# A nanobody on the helices and strand of YgiN

The surface that this nanobody covered on YgiN, a quinol monooxygenase from Negativicutes, ran from a helical region through a short loop to a strand. It offered hydrophobic side chains, charged groups and backbone available for hydrogen bonding.

Target sequence: MIVLTAVIQAKPGKEQELKNLLMSLFPKVSQEVGVIEYKLHSAQSVPGKFFFYEKYRDRQTLDQHSNTPYLQDVFSKMDGLISEKPQVELYEELVSIAELR

Starting nanobody: DVQLVESGGGLVNPGGSLRLSCAASGRISSAGMTGWFRQAPGKEREFVVAIWRKWVLGDAVSLEGRFTISRDNAKNTVYLQINSLRPEDTAVYYCASHTFYVSNAGYLTRVFKYWGQGTLVTVSS

The predicted pose of the binder on its target:
């Protein structure tokens, strides 16, 4: 299990366009078997700040997801919409309450 | 099936400059990143700098402003310009690449999937 978090900040005035671009991934990512979780959040106090929580079965599925043409297309369109480089980090899940239920 | 080949290493005097090249054979994902690491004699391999699309990632070594990374997409080549060379910059310099972006890749060599063989930079006297 690999957990990936991403924080993405839109340029002023590009918030809705970035939101729509990021949301466009979901119908296609939902078909990727190795993607266990894929959740997009909007920050409540910062306009145009978005947070992804992503969970992948293994490194191979993360690599496969990263190489999809639709993700590469989103990265290309995102360059003009963001004010800073995305903050992307990897985590190992230590425990989940879902496993306790 | 991606190969990375470094070149441009050599012997230089203190204060000199070198440009290292990393030529890729095969296809590197546009979603991925390419970077430079170095390993001085008797030390662990350390991150220097990486590039993802238009964004540069560095740490303390690259933040001194002596190291500049650039990319030529037409040649499928990444460059490392090293200026104001010091004896402590003597190391084998490795090019590395992987298929996805992380913003904190500087401390974890196992994040990068593909590695070159290295090119030696020696700063004399």
């Amino acid at each position: 299990m690999i957990v990936l978090t991403a924080v993405i900040q839109a340029k002023p005035g590009k918030e809705q366009e970035l939101k729509n671009l990021l949301m466009s991934l979901f119908p296609k990512v939902s078909q990727e078997v190795g993607v266990i979780e894929y959740k997009l959040h909007s920050a409540q106090s910062v306009p145009g700040k978005f947070f992804f929580y992503e969970k992948y079965r293994d490194r191979q599925t993360l690599d496969q997801h990263s190489n999809t043409p639709y993700l590469q297309d989103v990265f290309s369109k995102m360059d003009g919409l963001i004010s800073e480089k995305p903050q992307v980090e990897l985590y190992e899940e230590l425990v989940s309450i879902a496993e306790l239920r | 099936d991606v190969q990375l080949v470094e070149s441009g290493g050599g012997l230089v005097n203190p204060g000199g400059s070198l440009r290292l090249s990393c030529a890729a054979s095969g296809r590197i994902s546009s979603a991925g990143m390419t970077g430079w690491f170095r390993q001085a004699p008797g030390k662990e391999r350390e991150f220097v700098v990486a590039i993802w699309r238009k964004w540069v990632l560095g740490d303390a070594v690259s933040l001194e402003g002596r190291f500049t990374i650039s990319r030529d997409n037409a040649k499928n080549t990444v460059y490392l310009q090293i200026n104001s060379l010091r004896p402590e910059d003597t190391a084998v310099y490795y090019c590395a690449s992987h298929t996805f972006y992380v913003s904190n890749a500087g401390y974890l060599t196992r994040v990068f999937k593909y590695w070159g063989q290295g090119t030696l930079v020696t700063v004399s006297s």

All structures and effects on binding described here were computed, not measured. Numbering is sequential along each chain and follows no antibody scheme.

All three binding loops took part. CDR1 lay against the target's helical region, and CDR2 reached from target Phe75 to Pro86. CDR3 bridged target Arg59, Leu62 and Asp63 and the strand around Val88.

## The CDR3 bridge and the neighbouring loops

The first variant combined Ala31Phe and Tyr101Leu. Ala31 had rested on target Phe75, while Tyr101 had packed against target Pro86 and Val88 and hydrogen-bonded to the Pro86 backbone. The modelled interface was essentially unchanged, and the starting design was retained. Phe31 found no lasting partner. Leu101 lost the hydrogen bond but kept the packing and reached target Lys85, while binder Ser103 bonded to the Pro86 backbone, perhaps compensating.

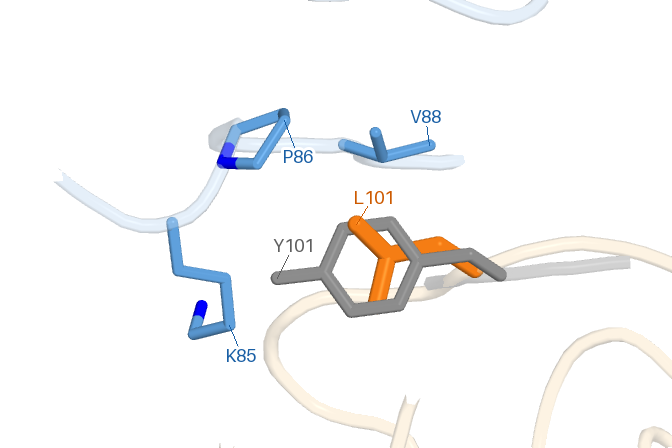
Tyr101Leu beside target Lys85, Pro86 and Val88, with the old side chain in gray, the new one in orange and target residues in blue. In every panel, a dashed line is a polar contact in that particular model; the discussion ignores those that don't recur across predictions.

Next came His98Ile and Thr109Gln. His98 had only grazed target Arg59, and Thr109 had made no regular contact. The modelled interface improved, and this became the best design so far. Ile98 and Gln109 were no more engaged than their predecessors, so the contacts did not explain the gain.

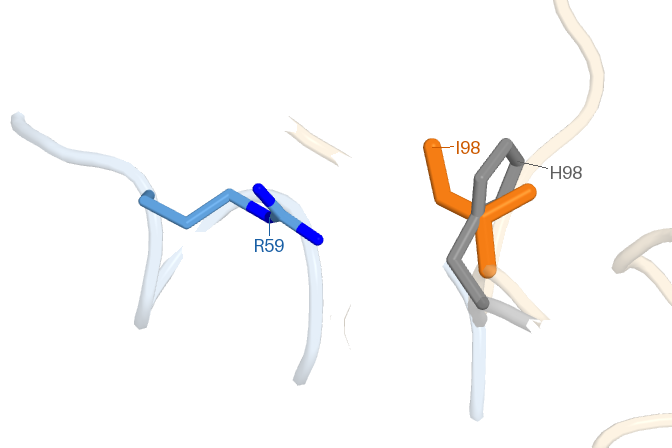
His98Ile beside target Arg59.

Trp55Leu, Phe100Lys and Val102Ala were then introduced together. Trp55 had lain against target Ile82, Glu84 and Lys85, Phe100 against target Arg59, Leu62 and Leu90, and Val102 against Leu90. The modelled interface deteriorated sharply. The nanobody could no longer be placed reliably, so its new contacts were unknown. Shrinking two hydrophobic side chains and bringing a positive charge toward Arg59 could each have contributed.

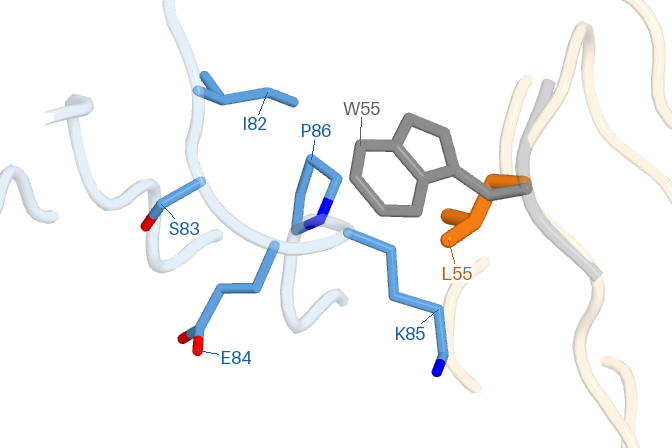
Trp55Leu, laid onto the earlier design's pose, with target Ile82 through Pro86.

Phe100Pro removed the ring that met target Arg59, Leu62 and Leu90, and was paired with Gly106Ala at a position without steady contact. This variant's modelled interface deteriorated. Pro100 touched target Leu4 and Leu62 only. Hydrogen bonds from binder Thr99 to target Asp63 and from binder Val111 to target Arg59 disappeared, although the Thr99 backbone gained one to Arg59. Proline may have both covered the patch less well and shifted the loop.

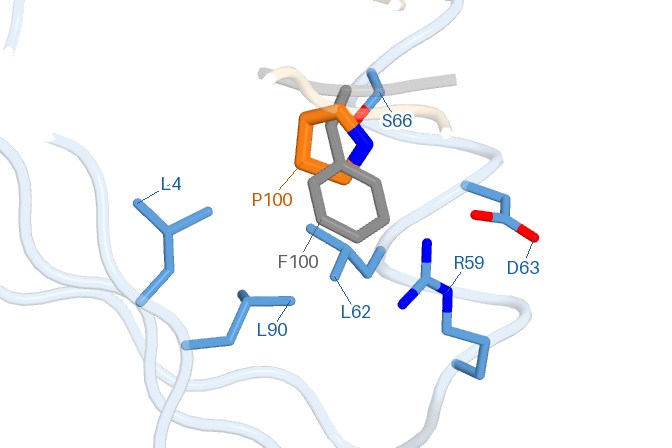
Phe100Pro among target Leu4, Arg59, Leu62, Asp63 and Leu90.

Another variant carried Ser30Tyr, Ala31Gln and Phe100His. Ser30 had hydrogen-bonded to target Gln72, Ala31 had touched target Phe75, and Phe100 had covered the leucines beside target Arg59. A large deterioration of the modelled interface followed. Tyr30 made no stable contact, Gln31 packed against Gln72 instead of Phe75, and His100 kept Arg59 and Leu62 but lost Leu90. A smaller, more polar ring probably suited the leucines less, although the CDR1 mutations may have mattered as much.

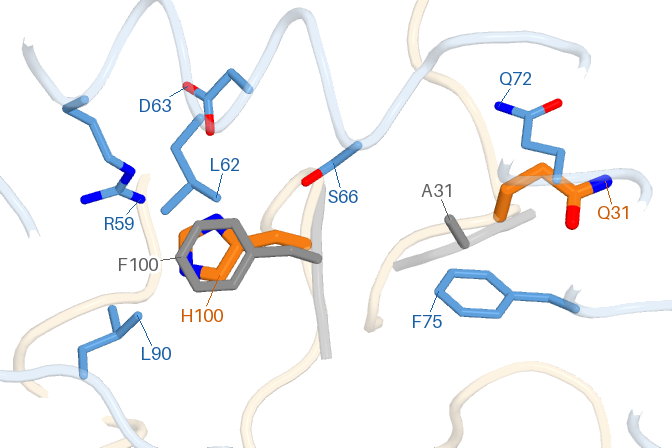
Phe100His and Ala31Gln with target Arg59, Leu62, Gln72, Phe75 and Leu90.

## CDR2 and the surface around target Phe75

Arg53Thr was tested with Val111Thr. Arg53 had packed along target Phe75, Ser76 and Asp79, forming a salt bridge with the aspartate, and the Val111 backbone had bonded to target Arg59. The modelled interface deteriorated. Thr111 preserved the backbone bond, while binder Thr53 and Trp55 hydrogen-bonded to Asp79. These neutral bonds apparently did not replace the charge and reach of arginine.

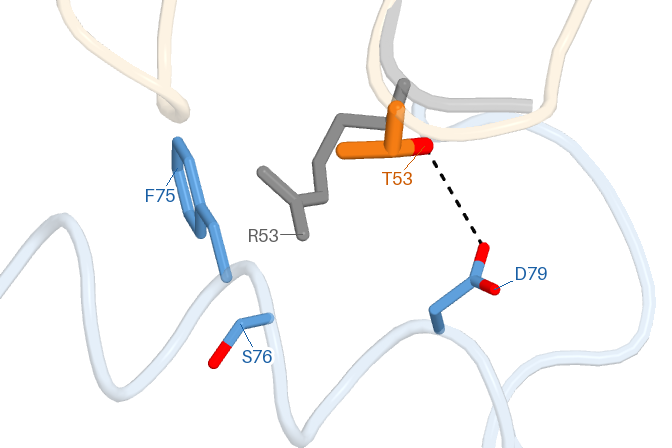
Arg53Thr with target Phe75, Ser76 and Asp79.

Trp52Leu and Trp55Tyr exchanged both CDR2 tryptophans. Trp52 had contacted target Phe75 and Pro86, and Trp55 target Ile82, Glu84 and Lys85. Here the modelled interface deteriorated greatly, leaving no dependable placement of the nanobody. The broad indole rings may have been needed to seat CDR2, but their separate contributions were unresolved.

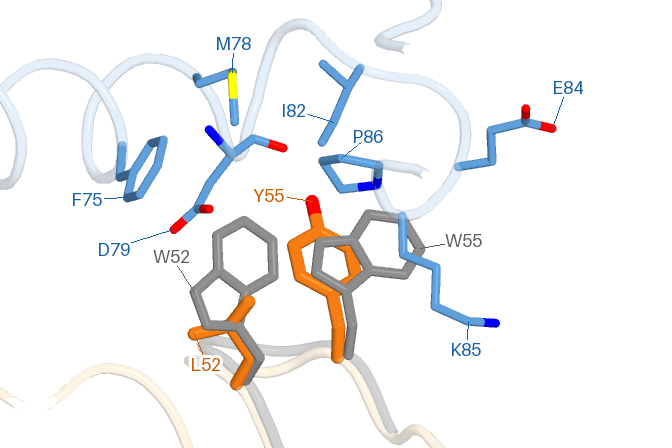
Trp52Leu and Trp55Tyr, laid onto the earlier design's pose, with target Phe75, Ile82, Glu84, Lys85 and Pro86.

Ser30Ala and Leu57Tyr altered a hydrogen-bond partner of target Gln72 and a side chain resting on target Lys85, respectively. With this pair, the modelled interface deteriorated. Ala30 still touched Gln72 and Tyr57 still touched Lys85, making the lost serine hydrogen bond a plausible, though unproven, cause.

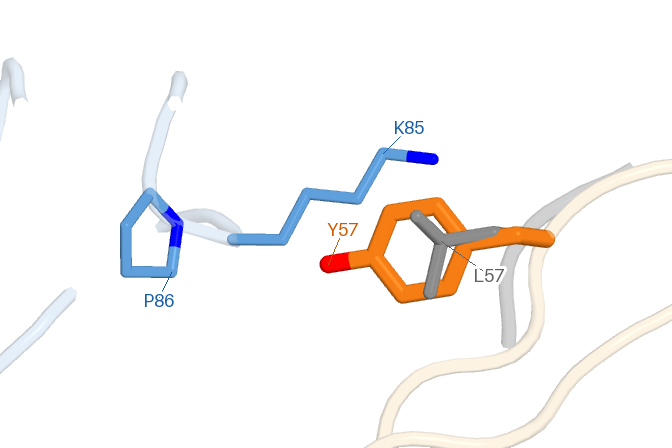
Leu57Tyr beside target Lys85 and Pro86.

The next variant joined Arg53Leu, at the salt bridge to target Asp79, with Phe100Tyr, over target Arg59, Leu62 and Leu90. The result was a deterioration of the modelled interface. Tyr100 retained the packing and added a hydrogen bond to Arg59, whereas Leu53 touched only target Phe75. As with threonine at position 53, losing the salt bridge and some packing was the likelier explanation.

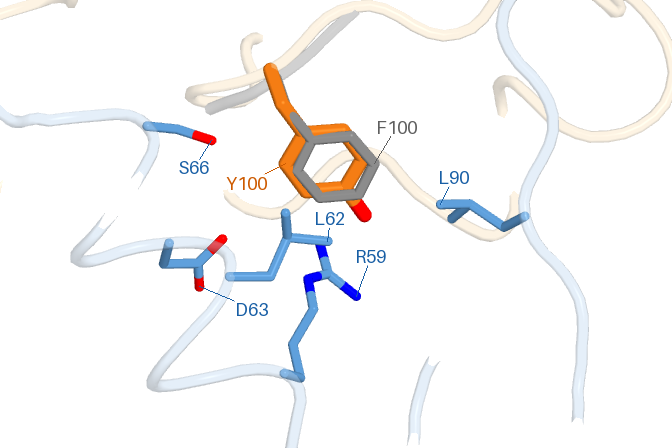
Phe100Tyr with target Arg59, Leu62, Asp63, Ser66 and Leu90.

## The target strand and its adjoining loop

Ser30Glu and Ser103Arg replaced two serines with charged residues. Ser30 had bonded to target Gln72, and Ser103 had touched target Gln87 and bonded to the target Val88 backbone through both its own backbone and its side chain. The modelled interface deteriorated severely. Glu30 scarcely reached Gln72. Arg103 kept the packing and backbone pairing but lost the side-chain bond, suggesting that short hydroxyl groups fitted these sites better than long side chains.

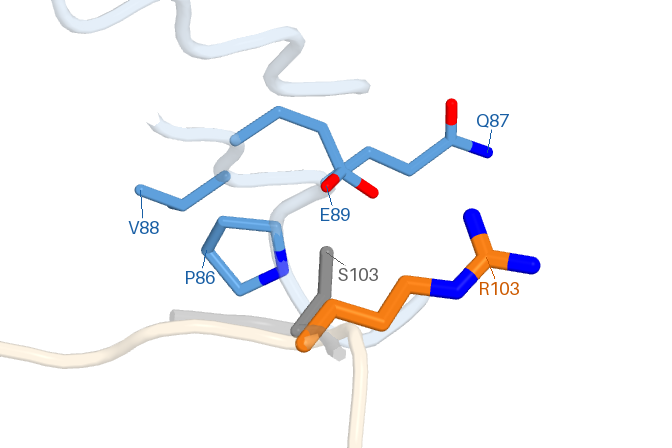
Ser103Arg alongside target Pro86, Gln87, Val88 and Glu89.

Trp52Val was combined with Asn104Glu. Trp52 had packed against target Phe75 and Pro86, while Asn104 had only brushed target Val88 and Glu89. The modelled interface deteriorated by a wide margin. Val52 barely reached Phe75, and Glu104 placed its negative charge near that of Glu89. Lost packing and repulsion were both plausible causes, even though binder Tyr101 now touched Phe75 and binder Trp55 touched Pro86.

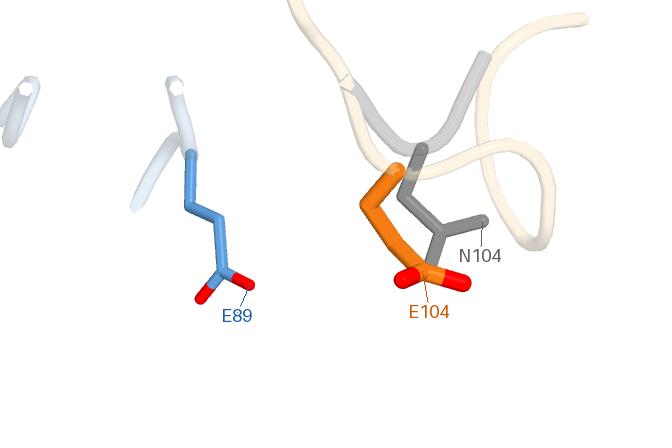
Asn104Glu beside target Glu89.

Trp55Asn and Thr99Gln changed, respectively, the ring lying on target Ile82, Glu84 and Lys85 and a hydrogen-bond partner of target Asp63. The deterioration in the modelled interface was large, and no trustworthy arrangement emerged. Every variant that replaced Trp55 shared this fate, which suggested an anchoring role, although each also carried other mutations.

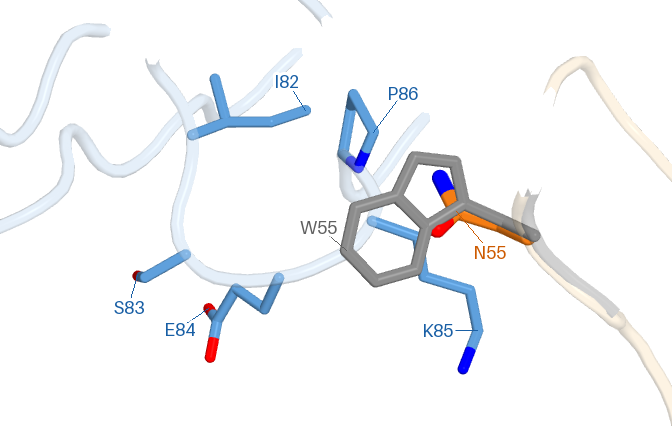
Trp55Asn, laid onto the earlier design's pose, with target Ile82 through Pro86.

## The patch around target Leu62 and the interface rim

Phe100Met, Tyr101Phe and Asn104Lys were made together. Phe100 had covered target Arg59, Leu62 and Leu90, Tyr101 had bonded to the target Pro86 backbone, and Asn104 had grazed the strand. Overall, the modelled interface deteriorated. Met100 kept the leucines but lost Arg59, and Phe101 kept its packing without the hydrogen bond. Lys104 formed a salt bridge with target Glu89, which apparently did not outweigh those losses.

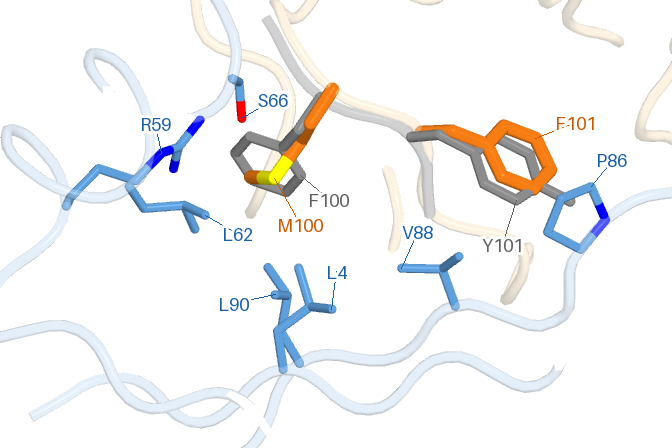
Phe100Met and Tyr101Phe with target Arg59, Leu62, Pro86, Val88 and Leu90.

Lys54Gly removed a side chain that had bonded to the backbone of target Asp79, and Phe100Val shortened the one spanning target Arg59, Leu62 and Leu90. The modelled interface deteriorated steeply. Gly54 had no lasting contact and Val100 reached only Leu62. Valine was probably too small for the patch, and glycine may also have loosened CDR2.

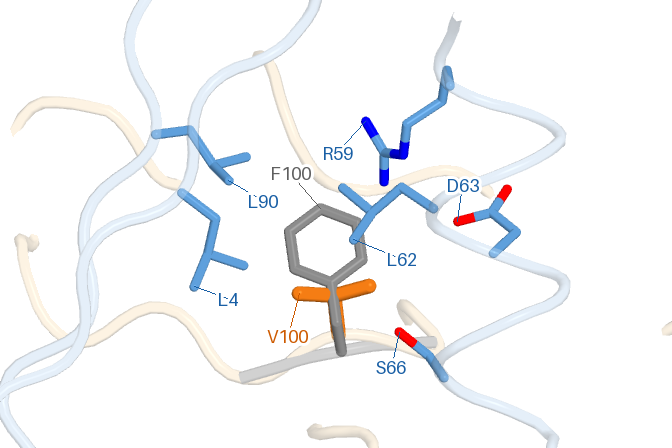
Phe100Val among target Leu4, Arg59, Leu62, Asp63 and Leu90.

Thr99Pro and Val111Leu followed. Thr99 had hydrogen-bonded to target Asp63, and the Val111 backbone to target Arg59. The modelled interface improved, and both mutations entered the best design so far. Pro99 packed against Asp63 without the hydrogen bond, and Leu111 kept the backbone bond. Binder Ser30 and Ser103 gained hydrogen bonds to target Gln72 and Pro86, respectively, while some packing on target Phe75 and Gln87 was lost. Proline might have steadied CDR3, but its effect was not separated from that of leucine.

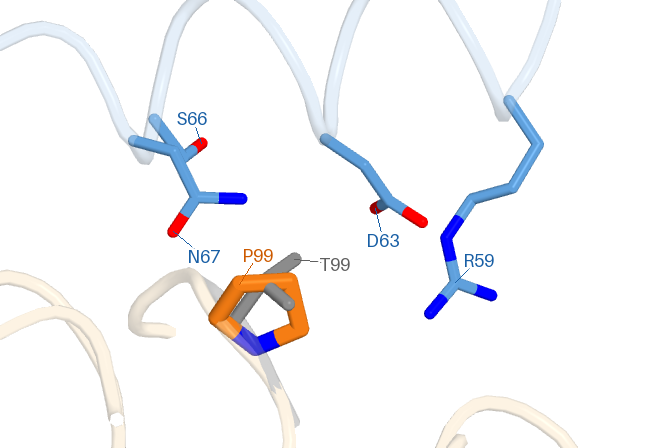
Thr99Pro with target Arg59, Asp63, Ser66 and Asn67.

Val56Thr, Tyr107Gly and Leu108Val were added to that design. The Val56 backbone had bonded to target Lys85, and the other two residues had lacked regular contacts. An improvement in the modelled interface made this the best design so far. Thr56 only brushed Lys85, and Gly107 and Val108 remained unengaged. Binder Arg53 regained target Phe75 and binder Leu57 packed against Lys85, but binder Asn104 lost a hydrogen bond to target Glu89. These mixed changes offered no clear explanation.

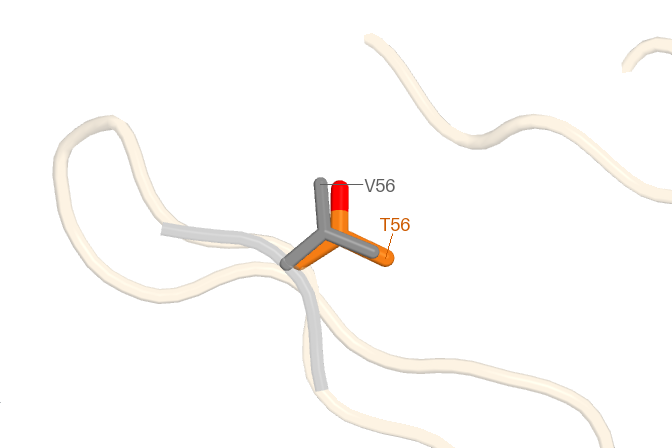
Val56Thr, with no target residue close enough to be drawn.

Ser30Gly, Pro99Thr and Gly106Ala were then combined. Ser30 had hydrogen-bonded to target Gln72, Pro99 had rested on target Asp63, and Gly106 had had no steady partner. The modelled interface stayed about level, and the mutations were not kept. Gly30 only grazed Gln72, Thr99 restored the hydrogen bond to Asp63, and Ala106 remained unengaged. Gains and losses may have cancelled, and proline did not appear indispensable at position 99.

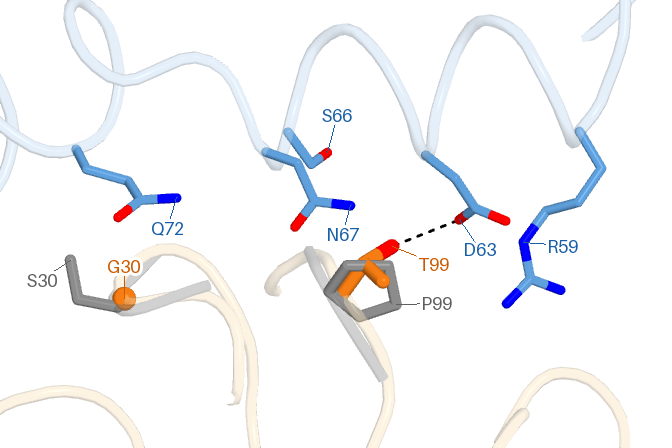
Pro99Thr and Ser30Gly with target Arg59, Asp63, Ser66, Asn67 and Gln72.

## The interface as a whole

The best design overall carried His98Ile, Thr109Gln, Thr99Pro, Val111Leu, Val56Thr, Tyr107Gly and Leu108Val. Its modelled interface was greatly improved over the starting one and was predicted with confidence.

Final nanobody: DVQLVESGGGLVNPGGSLRLSCAASGRISSAGMTGWFRQAPGKEREFVVAIWRKWTLGDAVSLEGRFTISRDNAKNTVYLQINSLRPEDTAVYYCASIPFYVSNAGGVQRLFKYWGQGTLVTVSS

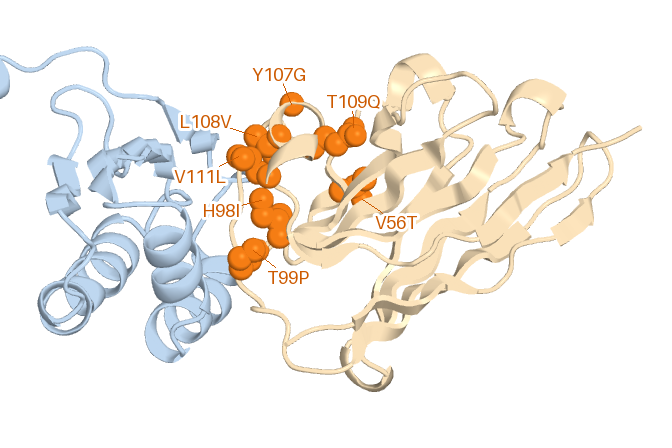
The final complex, with the target in pale blue, the nanobody in pale orange and side chains that differ from the start as orange spheres.

The predictions favored a binder that kept its aromatic core: Trp52 on target Phe75 and Pro86, Trp55 along target Glu84 and Lys85, and Phe100 across target Arg59, Leu62 and Leu90. Around that core, they favored Arg53 and Lys54 engaging target Asp79, and small hydroxyl side chains at binder positions 30 and 103, facing target Gln72 and the strand backbone. Position 101 kept its packing with tyrosine, phenylalanine or leucine, and position 99 accommodated proline or threonine. The salt bridge from binder Lys113 to target Asp63 persisted but was never tested.

The predictions disfavored variants that shrank the core rings, gave up the Asp79 salt bridge or placed an acid beside target Glu89. Because mutations always came in groups, these preferences remained inferences. The predicted gains came from changing lightly engaged or non-contacting loop positions while leaving the core intact.